Q: What chemical problem does this site on Prp, the ribosomal processing cysteine protease from Eubacterium, pose for a nanobody?

A: Greasy side chains on a helix and neighbouring strands lie among polar and charged groups. A binder has to cover the former while giving the latter partners to replace the water they lose. Nothing here has been made or assayed: structures and binding outcomes alike are computed.

Q: These are the sequences, each numbered sequentially rather than by an antibody scheme.

Target: MTNITFYKTNNSFVGFRVLGHSGYAEEGSDIVCAGISVLTINFINSVDSFTNDKFILNENPDKALIEFKFKSKSSEQSQLLFKSLALGLNDLYEENRDFISLDYKEV

Starting nanobody: DVQLVESGGGSVQAGGSLRLSCAASGKTDSISAMGWFRQAPGKEREGVAAGYRKSGTTYYADSVKGRFTVSLDNAENTVYLQMNSLKPEDTALYYCAASKRFTPGWLEVRSENYWGQGTQVTVSS

The predicted pose of the binder on its target:
């Protein structure tokens, strides 16, 4: 099961964590993992390409861990990108509840 | 349209140090990450260390963590690898790599990376 957590402060996104393998299929055939990966990679690349916001990444491939946190208050552009990420991940969660958990955490 | 040129390879005794450099030229504005891979004879190319230009985030293979330090000079479009406490098993052809986009699992080989020609590092016992 893949555990997705969005971090929020005062109604603003400040980061996320994706942890664990989905268990949908073997690595390389897992469309649930592929969908999560495409959405998260596109978000990180979009923040890096389209904004000047600074962030911290924590990655552990063995645990299927990606954790993203802004270093400071993010731009409105990054918040829009985060809303887009959340939309896509929520939709994927709704279609795959046996393989994804998704929650929001106030920090 | 990005060219990568490595330098700083050579021969050293075990326990020694080397510093590798890789300068990027061409359309470098789109590069988000630079780093180092290595390939020992008869082995697959493996990731060593990488750094992201904007975030400053760094990644290291477990085998080099604590001994190697990657750093980037964005003004010079250059990535460095400081290699300390070298071991014979660090002997390899070291390749510079650059990526236009963040890629989770950066230490895995990807066909979309730009690659340098490689610089030889030889560590004798």
């Amino acid at each position: 099961m893949t555990n997705i957590t969005f971090y929020k402060t005062n109604n603003s996104f400040v980061g996320f964590r994706v942890l664990g393998h989905s268990g949908y299929a073997e690595e390389g055939s897992d469309i649930v993992c592929a969908g999560i990966s495409v959405l998260t990679i596109n978000f990180i690349n979009s923040v890096d390409s389209f904004t000047n916001d600074k962030f911290i990444l924590n990655e552990n491939p063995d645990k299927a861990l990606i954790e993203f946190k802004f270093k400071s208050k993010s731009s409105e552009q990054s918040q829009l990108l985060f809303k887009s990420l959340a939309l896509g991940l929520n939709d994927l969660y709704e279609e795959n509840r046996d393989f994804i958990s998704l929650d929001y955490k106030e920090v | 349209d990005v060219q990568l040129v490595e330098s700083g390879g050579g021969s050293v005794q075990a326990g020694g140090s080397l510093r590798l450099s890789c300068a990027a030229s061409g359309k470098t504005d789109s590069i988000s990450a630079m780093g180092w891979f290595r390939q020992a004879p008869g082995k697959e190319r493996e990731g060593v260390a990488a750094g992201y230009r904007k975030s400053g985030t760094t990644y290291y293979a477990d085998s080099v963590k604590g001994r190697f330090t990657v750093s980037l000079d964005n003004a010079e479009n250059t990535v460095y690898l400081q290699m300390n406490s070298l071991k014979p098993e660090d002997t390899a052809l070291y390749y510079c790599a650059a990526s236009k986009r963040f890629t989770p699992g950066w230490l895995e080989v990807r066909s979309e990376n730009y690659w340098g020609q490689g610089t030889q590092v030889t560590v004798s016992s």

How do they meet?

A: The binder's CDR2 lies along the target's strand at Phe55 and Leu57, with its Lys54 reaching the target backbone at Asp48 and Thr51. From CDR3, Arg101, Phe102 and Pro104 cover the target's Ile41, Ile44, Asn45, Leu57 and Ile66. Every change is made to the binder and compared with the parent sequence, the best design so far.

Q: The first trial is Arg101Thr with Phe102Ser. What happens?

A: Predicted affinity falls. Arg101 lay against the target's Asn45, and Phe102 covered its Ile44 and Leu57. The variant has no reliable placement, so its contacts are unknown, but two short polar side chains probably cover that surface poorly.

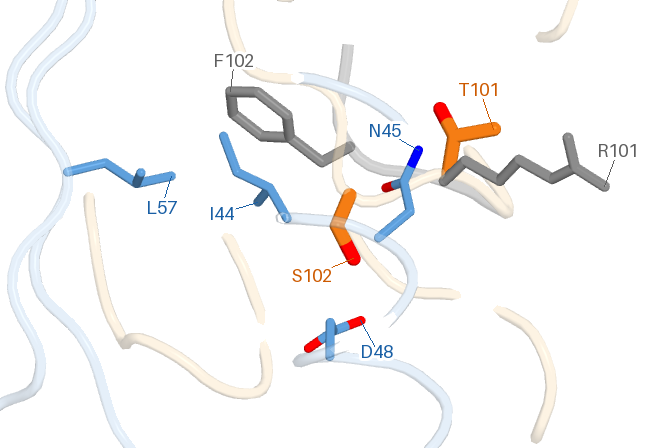
Phe102Ser and Arg101Thr, laid onto the earlier design's pose near target Ile44, Asn45 and Leu57, with old side chains gray, new ones orange and target residues blue. In every panel, a dashed line is a polar contact in that particular model; the text goes by what most predictions agree on, which may be fewer bonds.

Q: What about Tyr59Asp and Arg101Leu?

A: The pair ranks lower and cannot be docked with confidence. Binder Tyr59 only grazed the target's Leu57 and Glu59, but an aspartate there could repel that glutamate. Leucine also replaces the arginine resting on target Asn45, so either change may be responsible.

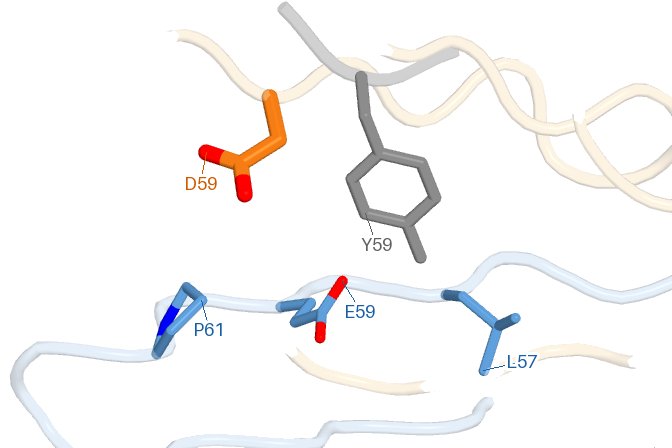
Tyr59Asp beside target Leu57, Glu59 and Pro61.

Q: And Tyr52Leu, Gly56Asp and Phe102Trp together?

A: This design is predicted to bind more tightly and becomes the parent sequence. Positions 52 and 56 had no steady contact; now Leu52 meets the target's Phe55 and Leu57, and Asp56 forms a salt bridge with its Lys71. Trp102 keeps phenylalanine's contacts, and its larger ring also reaches target Ile41 and Ile66. A backbone hydrogen bond between the two chains' Lys54 residues disappears. All three changes look useful, though their shares cannot be separated.

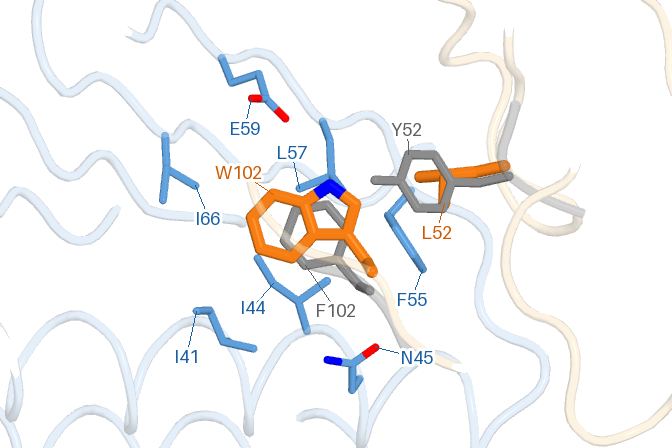
Phe102Trp and Tyr52Leu with target Ile41, Ile44, Phe55, Leu57 and Ile66.

Q: How do Ser32Asp and Gly105His fare?

A: They bring a predicted loss, with no trustworthy pose. Ser32, in CDR1, sat at the fringe of the target's Asp48, where another acid may be repelled. Gly105 made a backbone hydrogen bond to target Glu59, and histidine may crowd that close approach.

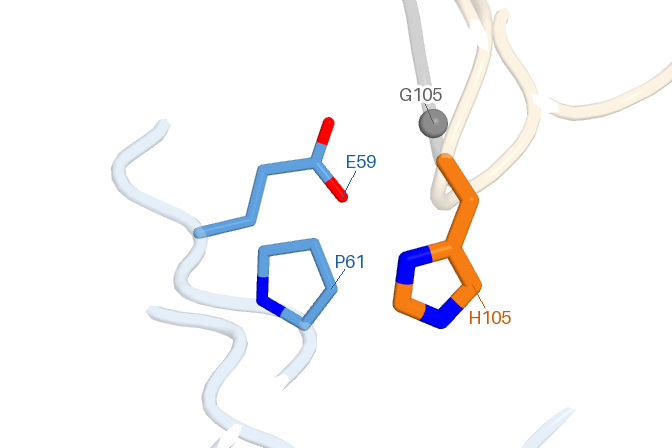
Gly105His near target Glu59 and Pro61.

Q: What follows from Tyr59Phe, Trp102Asn and Pro104Ala?

A: The variant is less likely to bind, by the model, and its position is uncertain. In this parent sequence, Tyr59 hydrogen-bonds to the target's Glu59, which phenylalanine's side chain cannot do. The other changes shrink the residues covering the target's isoleucines, so both polar and hydrophobic contact are probably at stake.

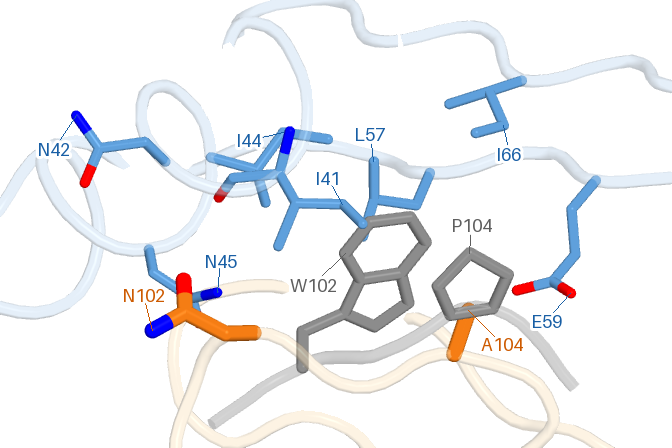
Trp102Asn and Pro104Ala, laid onto the earlier design's pose near target Ile41, Ile44, Leu57 and Ile66.

Q: Next come Ser55Met and Trp102Val.

A: Predicted affinity drops, and no dependable complex emerges. Ser55 touched the target's Phe55 and hydrogen-bonded to its backbone, whereas methionine has no hydroxyl to offer. Valine is hydrophobic but probably too short to span the target's Ile41, Ile44, Leu57 and Ile66 as tryptophan did.

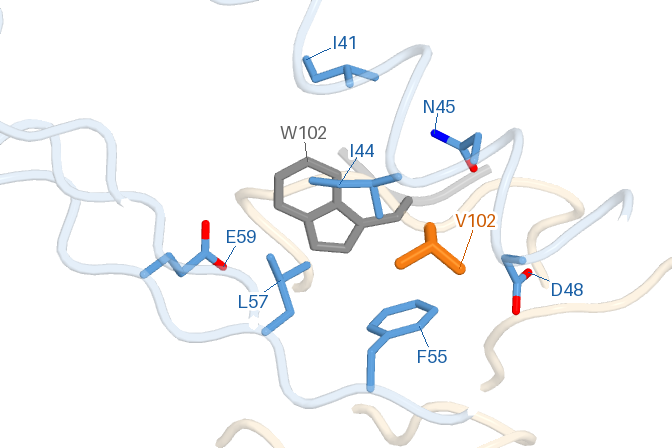
Trp102Val among target Ile41, Ile44, Asn45 and Leu57.

Q: What do Arg101Lys and Gly105Thr do?

A: They rank lower, without a settled pose. Lysine keeps the charge but lacks arginine's flat end group, which may matter against the target's Asn45. Threonine's branched side chain could disturb the backbone bond from position 105 to target Glu59. The trial cannot distinguish these explanations.

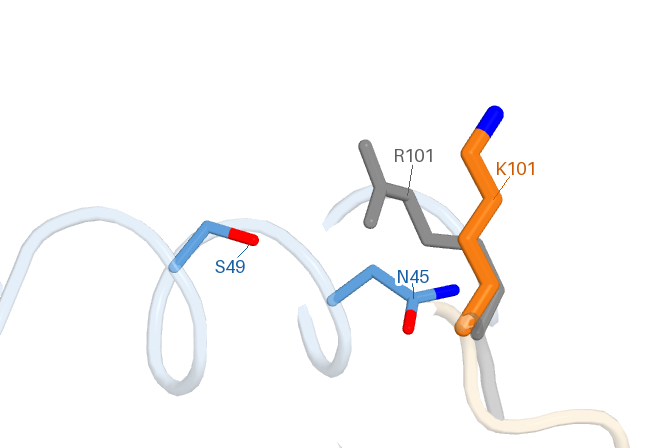
Arg101Lys beside target Asn45 and Ser49.

Q: And Trp106Pro with Asn113Tyr, both in CDR3?

A: Predicted affinity rises, and both are carried forward. Position 106 only brushes the target's Glu59 before and after, and 113 has no steady contact with either side chain. Elsewhere, Trp102 now touches and hydrogen-bonds to that glutamate, and binder Lys54 gains a backbone bond with target Phe55. Asp56 keeps its salt bridge but lies less snugly against target Lys71. The effect seems indirect, perhaps through the shape of the loop.

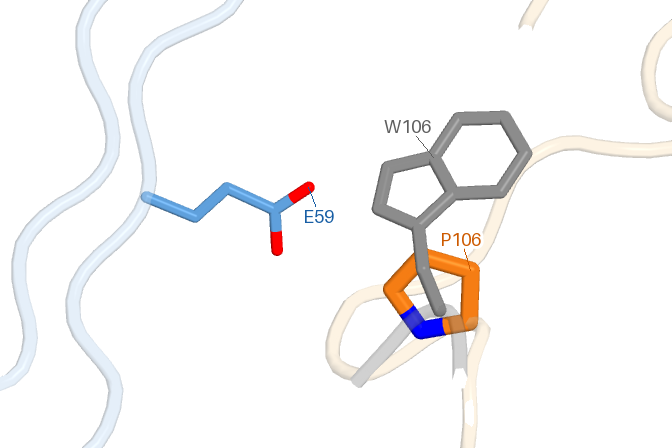
Trp106Pro near target Glu59.

Q: What comes of Arg53Met, Tyr59Gly and Ser111Asp?

A: The result is a predicted gain and a new parent sequence, which the contacts do not explain. Positions 53 and 111 make no steady contact before or after, and glycine gives up tyrosine's hold on the target's Glu59. Leu52 shifts from target Leu57 to Phe55, while binder Lys54 loses its packing against target Asp48 and its backbone bond with Phe55.

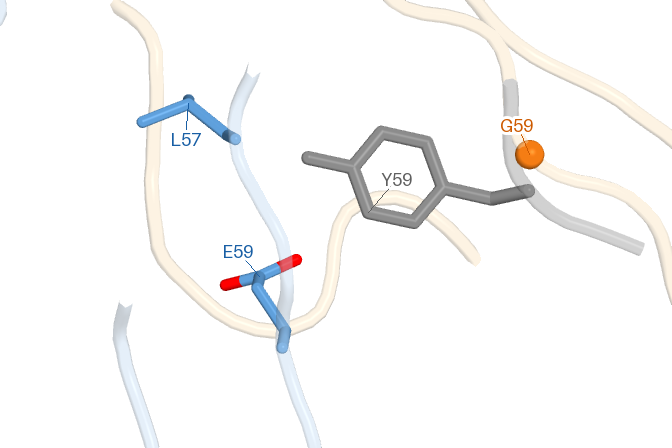
Tyr59Gly beside target Leu57 and Glu59.

Q: How does the set Trp102Phe, Pro104Ala and Pro106Glu compare?

A: It is predicted to bind much more weakly and has no credible docking. Trp102 spanned the target's Ile41, Ile44, Leu57 and Glu59, with Pro104 also on Ile41, and both replacements are smaller. Removing two prolines may also loosen CDR3, while Glu106 puts an acid near target Glu59.

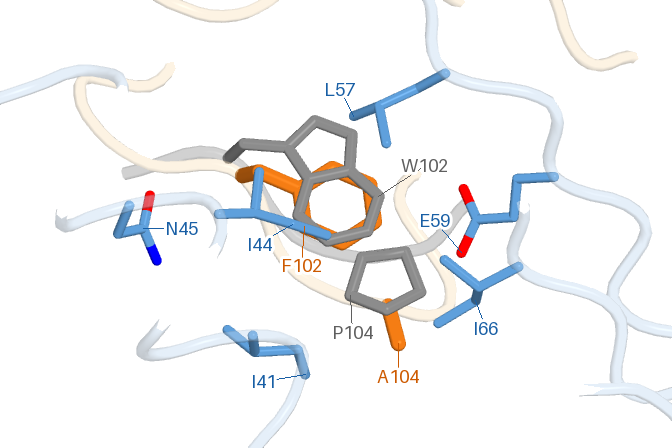
Trp102Phe and Pro104Ala with target Ile41, Ile44, Leu57 and Ile66.

Q: What about Ser32Pro, Arg101Trp and Pro106Phe?

A: This variant ranks lower. Positions 32 and 106 remain marginal, while Trp101 extends from the target's Asn45 to its Ile41 and Asn42. However, Trp102 loses Ile41, and Leu52 slips from target Phe55 to Leu57. The new ring may be displacing its neighbour, so a wider reach for one residue need not help the whole interface.

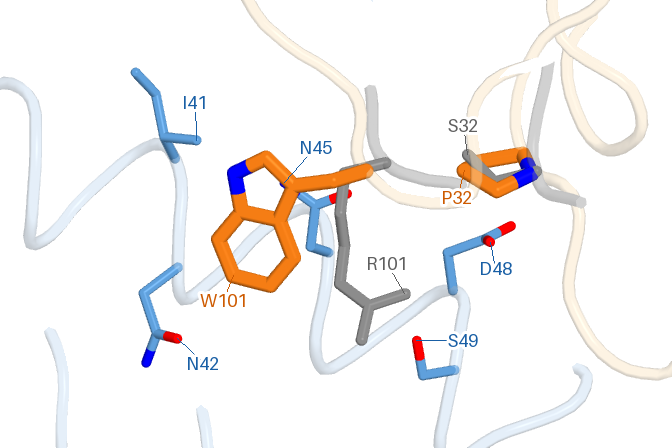
Arg101Trp and Ser32Pro near target Ile41, Asn42, Asn45 and Asp48.

Q: And Ala33Ile with Gly59Tyr?

A: By the model, this design is more likely to bind, and it becomes the parent sequence. Where glycine made no steady contact, the restored tyrosine rests against the target's Glu59 and hydrogen-bonds to it. That suggests the earlier predicted gain came despite losing tyrosine. Position 33 has no steady contact either way, though Ile33 could contribute indirectly.

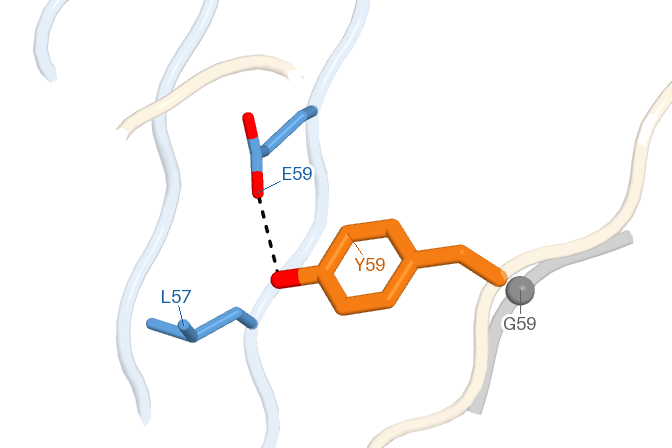
Gly59Tyr beside target Leu57 and Glu59.

Q: What happens with Ser32Lys, Thr57Tyr and Pro106Arg?

A: Predicted affinity falls sharply. Ser32, by now hydrogen-bonded to the target's Asp48, gives way to a lysine that salt-bridges it and bonds to Ser49. Arg106 makes no steady contact. Tyr57 still touches target Leu57 but trades threonine's bonds to the backbone of target Phe55 and Leu57 for one to Glu59. Binder Tyr59 loses that glutamate, and binder Lys54 loses target Thr51. The new bonds apparently cannot repay the disruption along CDR2.

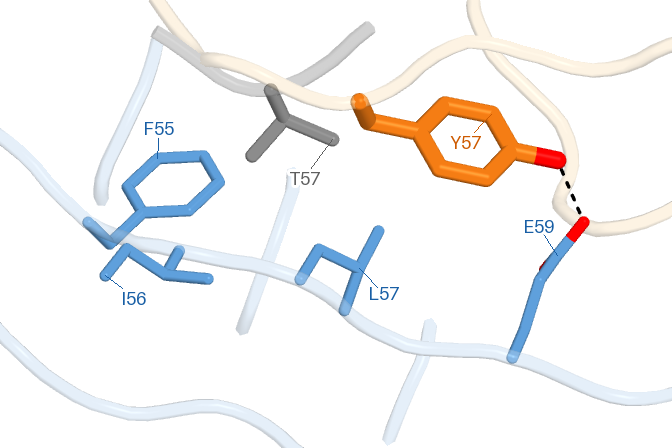
Thr57Tyr with target Phe55, Ile56, Leu57 and Glu59.

Q: How about Lys54Arg, Tyr59Arg and Trp102Met?

A: The predicted loss is large, and the placement is unreliable. Binder Lys54 bonded to the target's backbone at Asp48 and Thr51, a spot arginine's broader tip may not fit. Tyr59 and Trp102 both touched and hydrogen-bonded to target Glu59. Arginine could in principle pair with it, but flexible methionine offers neither tryptophan's broad face nor its ring NH.

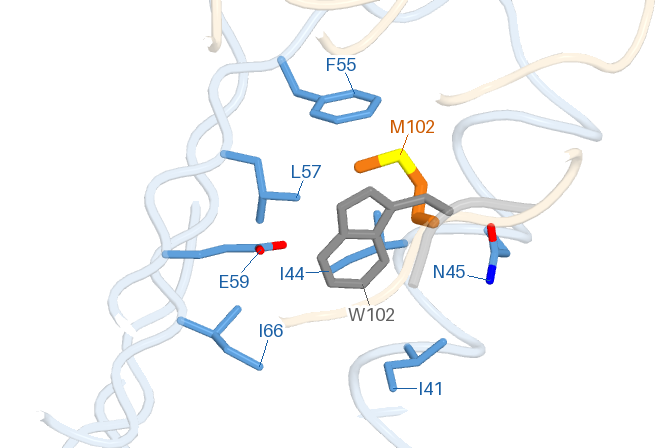
Trp102Met among target Ile41, Ile44, Leu57 and Glu59.

Q: What is the outcome of Ser55Ile, Gly105Asp and Pro106Val?

A: They rank far lower. Ile55 touches the target's Lys54 and Phe55 but lacks serine's bond to the Phe55 backbone. Binder Thr57 loses its bond there too, and binder Lys54 lets go of target Thr51. Asp105 forfeits glycine's backbone bond and merely skims target Glu59 and Pro61, while Val106 stays peripheral. Added greasy contact seems a poor exchange for these hydrogen bonds.

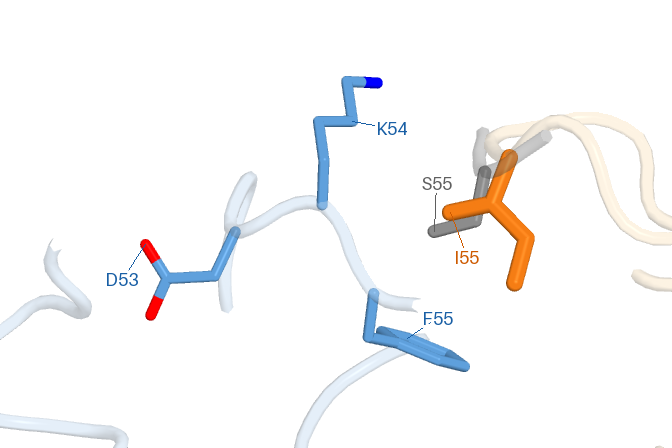
Ser55Ile beside target Asp53, Lys54 and Phe55.

Q: And Asp56Gly with Trp102Phe?

A: Predicted binding is much weaker. Glycine abandons the salt bridge to the target's Lys71. Phe102 retains target Ile44, Leu57 and the backbone bond to Asn45, but loses Ile41 and Glu59. Binder Ser55 and Thr57 also lose bonds to the target strand. Both changes restore starting residues, which supports the value of Asp56 and Trp102 as a pair without isolating either.

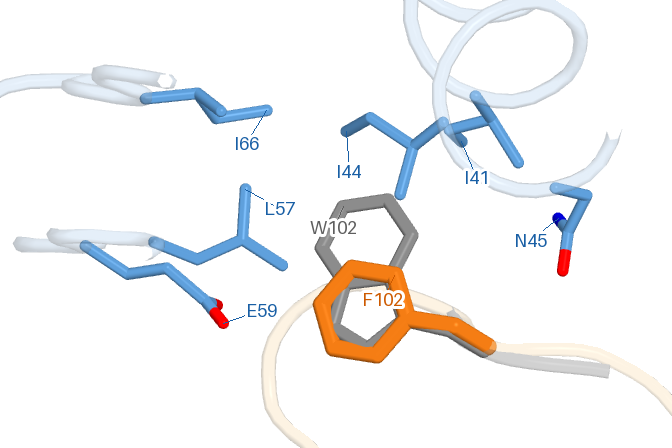
Trp102Phe with target Ile41, Ile44, Asn45, Leu57 and Glu59.

Q: Which design is best overall?

A: The one from the Ala33Ile and Gly59Tyr trial, which ranks far higher than the start and has a confidently predicted interface. It carries Ala33Ile, Tyr52Leu, Arg53Met, Gly56Asp, Phe102Trp, Trp106Pro, Ser111Asp and Asn113Tyr.

Final nanobody: DVQLVESGGGSVQAGGSLRLSCAASGKTDSISIMGWFRQAPGKEREGVAAGLMKSDTTYYADSVKGRFTVSLDNAENTVYLQMNSLKPEDTALYYCAASKRWTPGPLEVRDEYYWGQGTQVTVSS

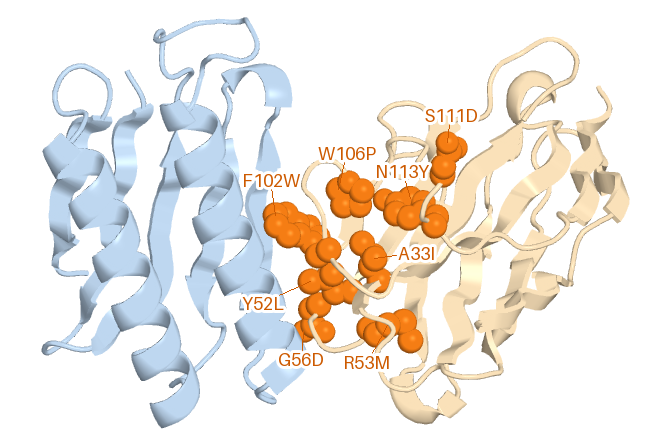
The whole final complex, with the target pale blue, the binder pale orange and side chains that differ from the start as orange spheres.

Q: So what does this target want from a binder?

A: Changes always came in groups, so preferences at single positions are inferences. In CDR3, the predictions favor tryptophan at 102, covering the target's Ile41, Ile44 and Leu57 while bonding to Asn45 and Glu59. Around it they favor Arg101 against target Asn45, Pro104 on Ile41 and Ile66, and glycine at 105 for the backbone bond to Glu59.

In CDR2, they favor small hydroxyl side chains at 55 and 57 to bond with the target strand, and lysine at 54 for the target backbone at Asp48 and Thr51. They also favor leucine at 52 against target Phe55, an acid at 56 facing Lys71, and tyrosine at 59 meeting Glu59. In CDR1, Ser32 supplies a hydrogen bond to target Asp48.

The predictions argue against shrinking residue 102, adding bulk at 55, 57 or 105, placing acids near the target's Asp48 or Glu59, and buying new contacts at the expense of hydrogen bonds to its backbone.